# Substitutions in a minibinder against an S26 signal peptidase

The target is an S26 family signal peptidase from Actinomycetota, possibly a single domain of the full protein.

Target sequence: MRRFQVVEASMEPSLHAGDGVLAVRSRRARRGEIRVFEHPLRPGFWLVKRVDHVRGDRFEAVSDNPDAGAIDSRVFGDVPIAGSYRVVFTVRAGR

Starting binder, 83 residues: QPPYFDVRPDDDGEWGPGLPASFDEAMQAHQRRLRELARLARAGKLSAAEREEYERALEYWDEFQAEYRRARRRAARRARRAQ

Predicted structure:
Amino acid sequence: MRRFQVVEASMEPSLHAGDGVLAVRSRRARRGEIRVFEHPLRPGFWLVKRVDHVRGDRFEAVSDNPDAGAIDSRVFGDVPIAGSYRVVFTVRAGR
Amino acid sequence: QPPYFDVRPDDDGEWGPGLPASFDEAMQAHQRRLRELARLARAGKLSAAEREEYERALEYWDEFQAEYRRARRRAARRARRAQ
């Protein structure tokens, strides 16, 4: 289990900057999950995205926020399921 | 200014400003939120986003509890080894 804090708006309205997420390593991905993973091409850069299509050992990552930039699978392609974390719990900041 | 796009990992032992410092506090915050969502559901006042949150939390409840118990066991082992 790992903890992350959301720092961008790419997953609004589902997640907001300041929110905490608890995530677990999981080898089985399903459409509709929220996953945290390292950017496939930029080490140290962490992303949180919705799982859309699952293709073998990879998944298509999409932002929930329609106003977010295209930093998702439209830019970096499918993401390996291995090494990604499934969000299992969210804590809202400021509640 | 760390190079974190969407999320900052908890690499320094702190989850972040405004977030629970311990697993017990995180569990209490989770239970408080579930009680609030249940109350809104009974009153017919859940928004669409709140309904998704509630359904996801119920779906993952057992897995979350299992991971929480494992984290507590690891913390207890570390505390005993430090004595």
């Amino acid at each position: 289990m790992r903890r992350f804090q959301v720092v961008e708006a790419s997953m609004e309205p589902s997640l907001h900057a300041g929110d905490g997420v608890l995530a677990v390593r999981s080898r089985r991905a399903r459409r509709g999950e929220i996953r945290v993973f390292e950017h496939p091409l930029r080490p140290g850069f962490w992303l949180v995205k919705r799982v859309d299509h699952v293709r073998g050992d990879r998944f298509e990552a999409v932002s929930d926020n329609p106003d977010a930039g295209a930093i998702d699978s439209r830019v970096f392609g499918d993401v390996p399921i291995a090494g990604s974390y499934r969000v299992v719990f969210t804590v809202r900041a400021g509640r | 200014q760390p190079p974190y796009f969407d999320v900052r990992p908890d690499d320094d032992g702190e989850w972040g400003p405004g977030l629970p410092a311990s697993f017990d506090e995180a569990m209490q915050a989770h239970q408080r939120r579930l009680r609030e969502l249940a109350r809104l559901a009974r009153a017919g006042k859940l928004s669409a986003a709140e309904r998704e949150e509630y359904e996801r939390a119920l779906e993952y409840w057992d897995e979350f509890q299992a991971e929480y118990r494992r984290a507590r066991r690891r913390a207890a082992r570390r505390a005993r080894r430090a004595q």

The site consists mostly of strands. It offers backbone hydrogen bonds along target R3 to E8, nonpolar side chains such as F4, L22, W46, F89 and V91, and several basic residues. The binder meets it with a short strand, the flanking loops and two helices.

All structures and outcomes here are computed, and none has been checked by experiment. Each trial makes one substitution in the parent, meaning the best design so far.

## 1. E67A

Following E67A, in the binder's second helix, the complex is predicted to be about equally stable. Glutamate rests against target V24, whereas alanine only grazes V24 and M1. A salt bridge appears between binder E59 and target R30 and may offset the lost packing. The parent stays.

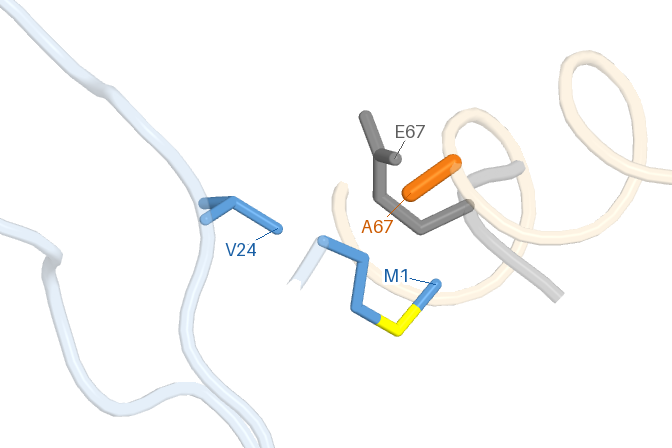
E67A near target M1 and V24, with the old side chain gray, the new one orange and target residues blue. Here and below, any dashes link polar atoms that lie close in one sampled model; the description keeps to bonds found in a majority of the models.

## 2. G16H

Compared with the parent, the loop substitution G16H is predicted to be worse. Glycine only brushes target Q5, and the variant cannot be placed reliably, so its contacts are unknown. The loop may need glycine's small size or backbone freedom. G16 is retained.

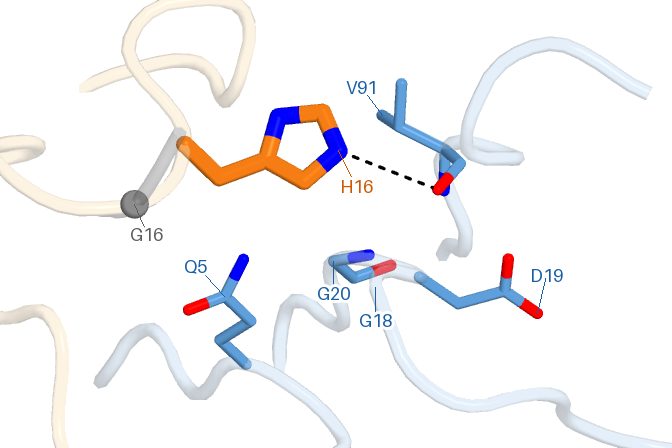
G16H with target Q5, G18, D19, G20 and V91.

## 3. V7L

In the V7L variant, the binder's predicted hold on the target is essentially unchanged. Both residues at this strand position pair with the backbone of target W46 and nestle against F4, V6, W46 and V48. Leucine adds target V36 and L47 but gives up Q5, and binder D6 loses a backbone hydrogen bond to target E8. These changes seem to cancel, and valine stays.

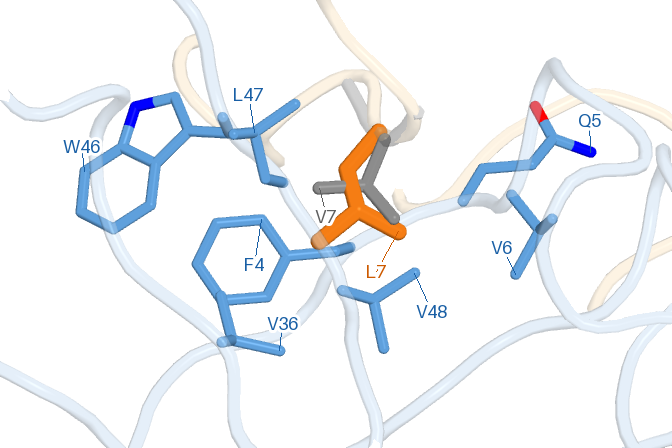
V7L among target F4, V6, V36, W46 and V48.

## 4. F5E

Following F5E, in the loop before the binder's strand, modelled stability is about the same. Phenylalanine skims several target residues, while glutamate settles against F45. Among other adjustments, binder R8 gains contact with target V7 but loses a hydrogen bond to Q5. The ring appears dispensable in this parent, but the substitution is not adopted.

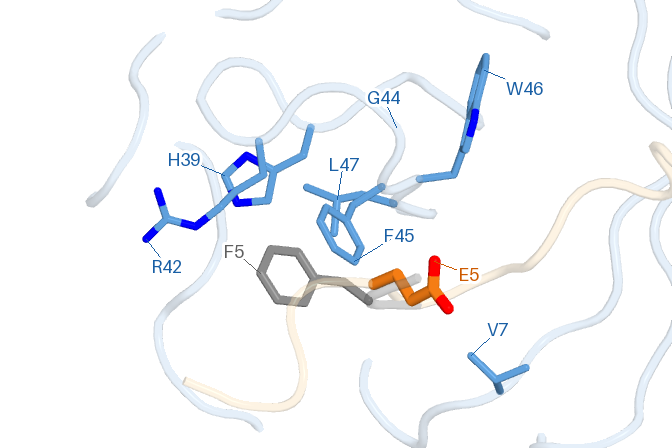
F5E near target V7, F45, W46 and L47.

## 5. S22G

Against the parent, S22G in the first helix is a predicted improvement. Neither residue makes lasting contact with the target, but the binder shifts. Its F23 now meets target V91, its R8 meets V7, and its G18 backbone bonds to Q5, while binder W15 loses contacts with target F4 and G20. Glycine usually destabilizes helices, so the benefit may come indirectly from this repositioning. S22G is carried forward.

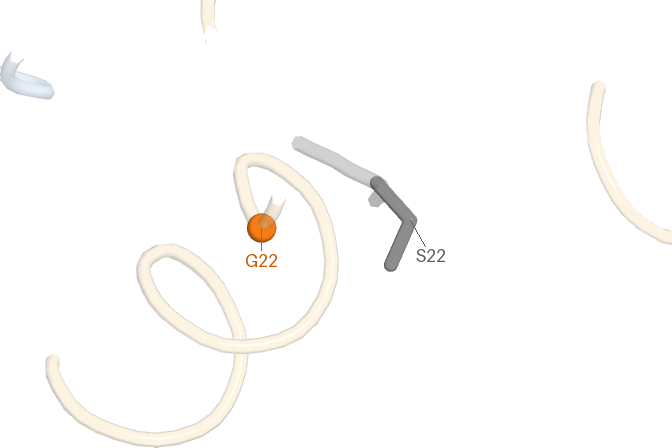
S22G, with the old binder superimposed on the new pose.

## 6. M27W

In the M27W variant, the hold on the target is predicted to weaken. Methionine reaches from the first helix to target L22 and F89, whereas tryptophan hardly meets even F89. A rigid, bulky ring probably fits this surface less well than a flexible chain. Binder G18 also loses its bond to target Q5, and despite gains elsewhere the substitution is dropped.

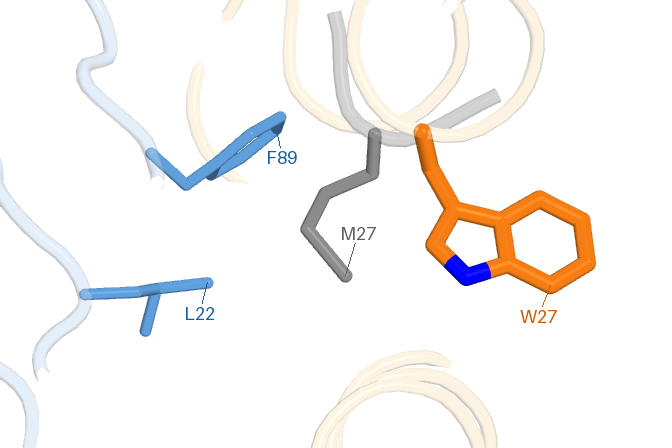
M27W beside target L22 and F89.

## 7. M27V

Following M27V, the complex is expected to be about as stable as before. Valine only brushes target L22 and F89, so methionine's closer packing seems inessential. This suggests that tryptophan's penalty arises from its bulk or shape more than from lost contact. The parent keeps methionine.

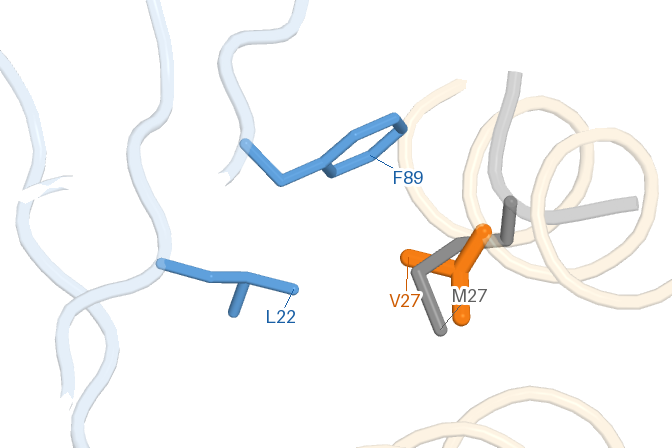
M27V beside target L22 and F89.

## 8. D6E

Relative to the parent, D6E is computed to be better. Aspartate, just before the binder's strand, pairs through its backbone with target V7, E8 and W46, hydrogen-bonds to S10 and the V48 backbone, and forms a salt bridge with K49. Glutamate preserves all these bonds and trades packing against V48 for E8. Its extra methylene may let the carboxylate reach the same partners more comfortably. D6E joins the parent.

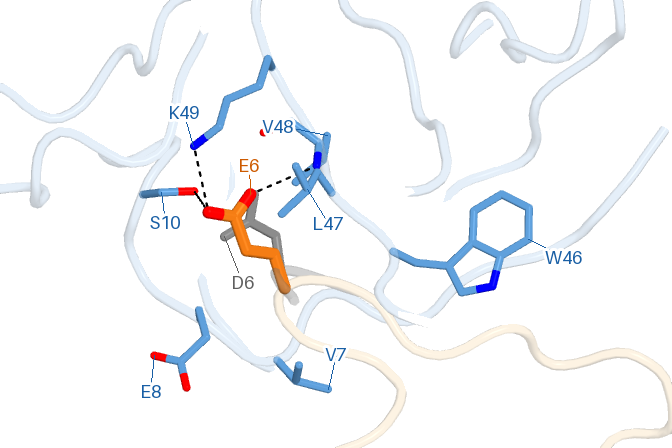
D6E with target V7, E8, S10, W46, V48 and K49.

## 9. P2V

In the P2V variant, the modelled hold is weaker. Proline, near the binder's N terminus, lightly touches target F45, and valine has no persistent partner. So small a contact hardly explains the result, though proline's rigidity may help to order the loop. P2 stays.

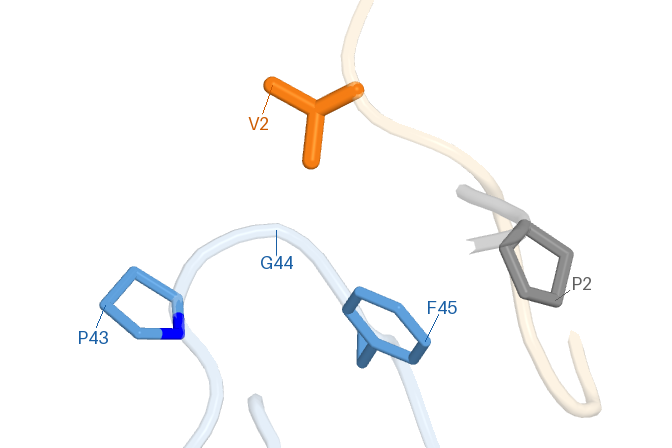
P2V near target P43, G44 and F45, with the old binder superimposed on the new pose.

## 10. R56D

Following R56D, in the second helix, the complex is predicted to be less stable. Arginine lies near the like charges of target R30 and R86, but also forms a salt bridge with E33. Aspartate instead hydrogen-bonds to target S26. Binder D10 and D11 gain contacts, while F23 and A26 leave target V91 and binder M27 leaves L22. Losing the bridge and this packing plausibly outweighs any relief from repulsion. R56 is kept.

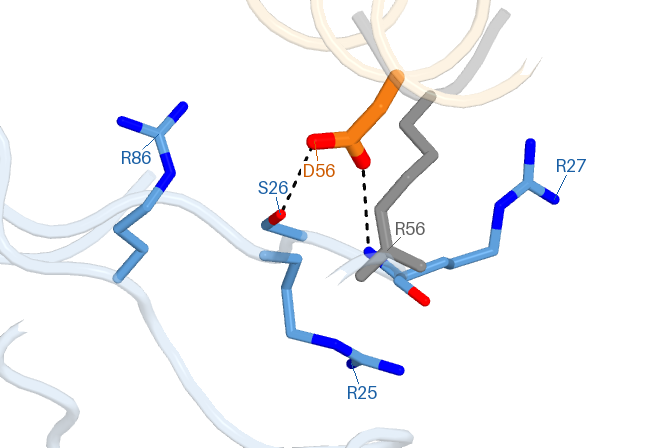
R56D near target R25, S26, R27 and R86, with the old binder overlaid on the new pose.

## 11. D11L

Set against the parent, D11L is predicted to fare worse. This loop aspartate forms a salt bridge with target R2, whereas leucine finds no regular contact. Binder R8 also loses a hydrogen bond to target Q5. The likely cost is exchanging a charge pair for a nonpolar group with nothing to cover. The parent is unchanged.

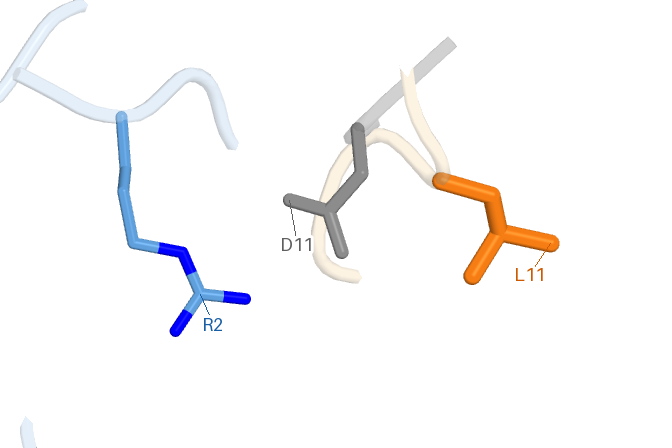
D11L beside target R2.

## 12. E6V

In the E6V variant, the binder is expected to hold the target less firmly. Valine keeps the backbone pairing with target V7 and W46 and lies against E8, L47 and V48. It loses the K49 salt bridge and the hydrogen bonds to S10 and the E8 and V48 backbones. Together with D6E, this suggests that packing cannot replace a carboxylate here. Glutamate remains.

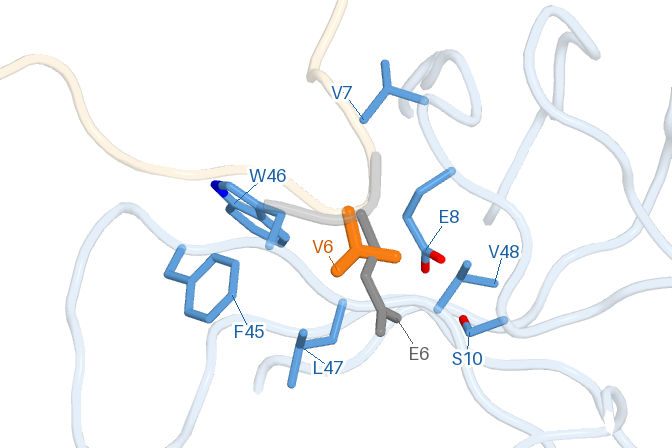
E6V with target V7, E8, S10, W46, L47 and V48.

## 13. A71D

Following A71D, in the second helix, the modelled complex is more stable. Alanine has no consistent target contact, while aspartate forms a salt bridge with target R3. Binder D10 gives up its own bridge to R3, and some packing is redistributed, with binder F23 gaining target V21 as A26 and M27 lose contacts. The helix may be a better place than the loop from which to engage this arginine. A71D is carried forward.

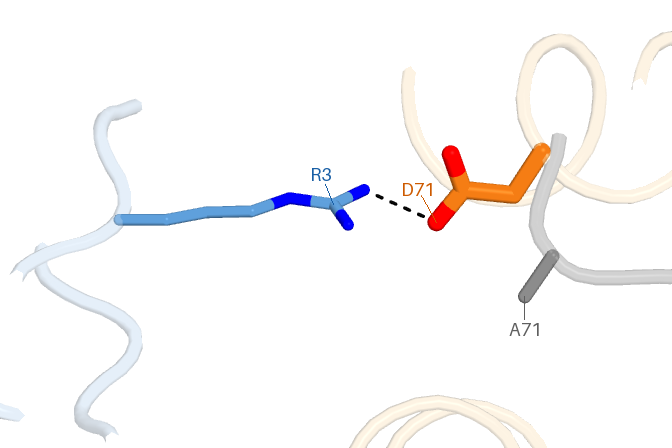
A71D beside target R3.

## 14. P20N

Compared with the parent, P20N is predicted to be better. Neither residue at this first-helix position steadily touches the target, and binder P9 loses contact with target R2, so the contacts do not explain the gain. Removing proline may relax the local backbone. P20N enters the parent.

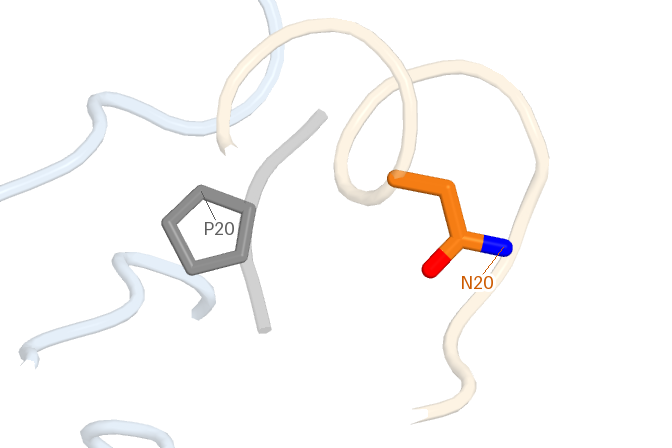
P20N, with the old binder superimposed on the new pose.

## 15. F23P

In the F23P variant, the predicted hold is far weaker. Phenylalanine lies against target R3, G20, V21, F89 and V91, and with proline no reliable binding arrangement emerges. Proline both removes the large ring and lacks the amide hydrogen used in helical bonding, so packing and the first helix may suffer together. F23 is retained.

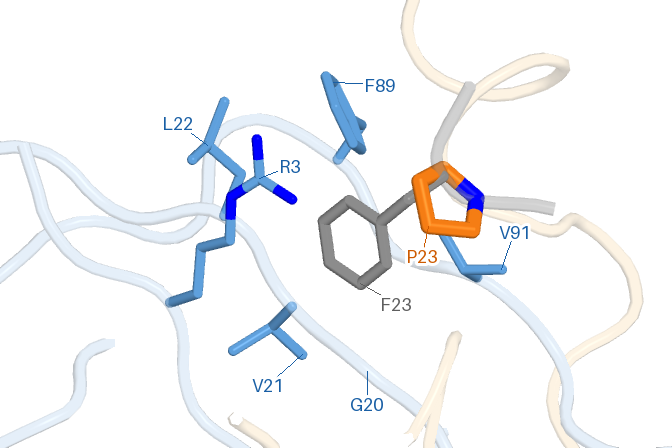
F23P near target R3, G20, V21, L22, F89 and V91, with the variant overlaid on the parent's pose.

## 16. P9F

Following P9F, in the binder's strand, computed stability is about equal. Both rings lie against target F4 and W46. Phenylalanine also reaches R2, but binder E6 loses its backbone bond to target E8, perhaps cancelling that gain. Proline stays.

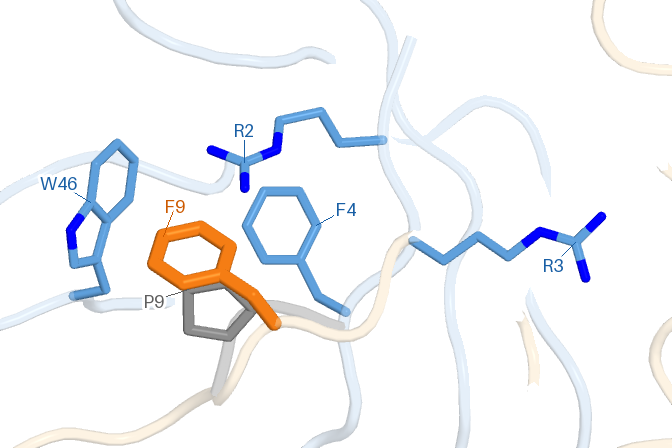
P9F with target R2, R3, F4 and W46.

## What the target wants

The best design carries D6E, P20N, S22G and A71D, and is predicted to be far better than the start.

Final binder: QPPYFEVRPDDDGEWGPGLNAGFDEAMQAHQRRLRELARLARAGKLSAAEREEYERALEYWDEFQAEYRRDRRRAARRARRAQ

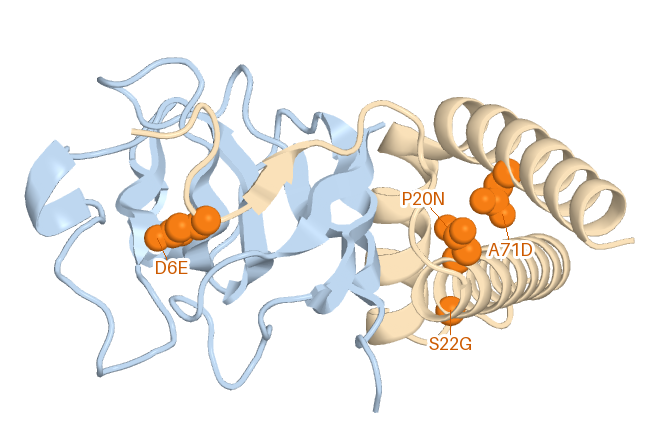
The final complex, with the target pale blue, the binder pale orange and the substituted side chains as orange spheres.

The predictions favor a binder whose residues 6 to 10 pair with the target backbone. Position 6 suits a carboxylate, preferably glutamate, facing target S10 and K49. Position 7 accepts valine or leucine, and position 9 proline or phenylalanine, against target F4 and W46. On the first helix, they favor phenylalanine at 23 over target V21, F89 and V91, with methionine or valine at 27.

Around this core, they favor complementary charges: binder D11 near target R2, D71 against R3, and R56 against E33. Binder P2, G16, N20 and G22 are also preferred, possibly for their effects on the backbone. The changes to avoid are nonpolar replacements for the acids at 6 and 11, tryptophan at 27, charge reversal at 56 and, above all, proline at 23.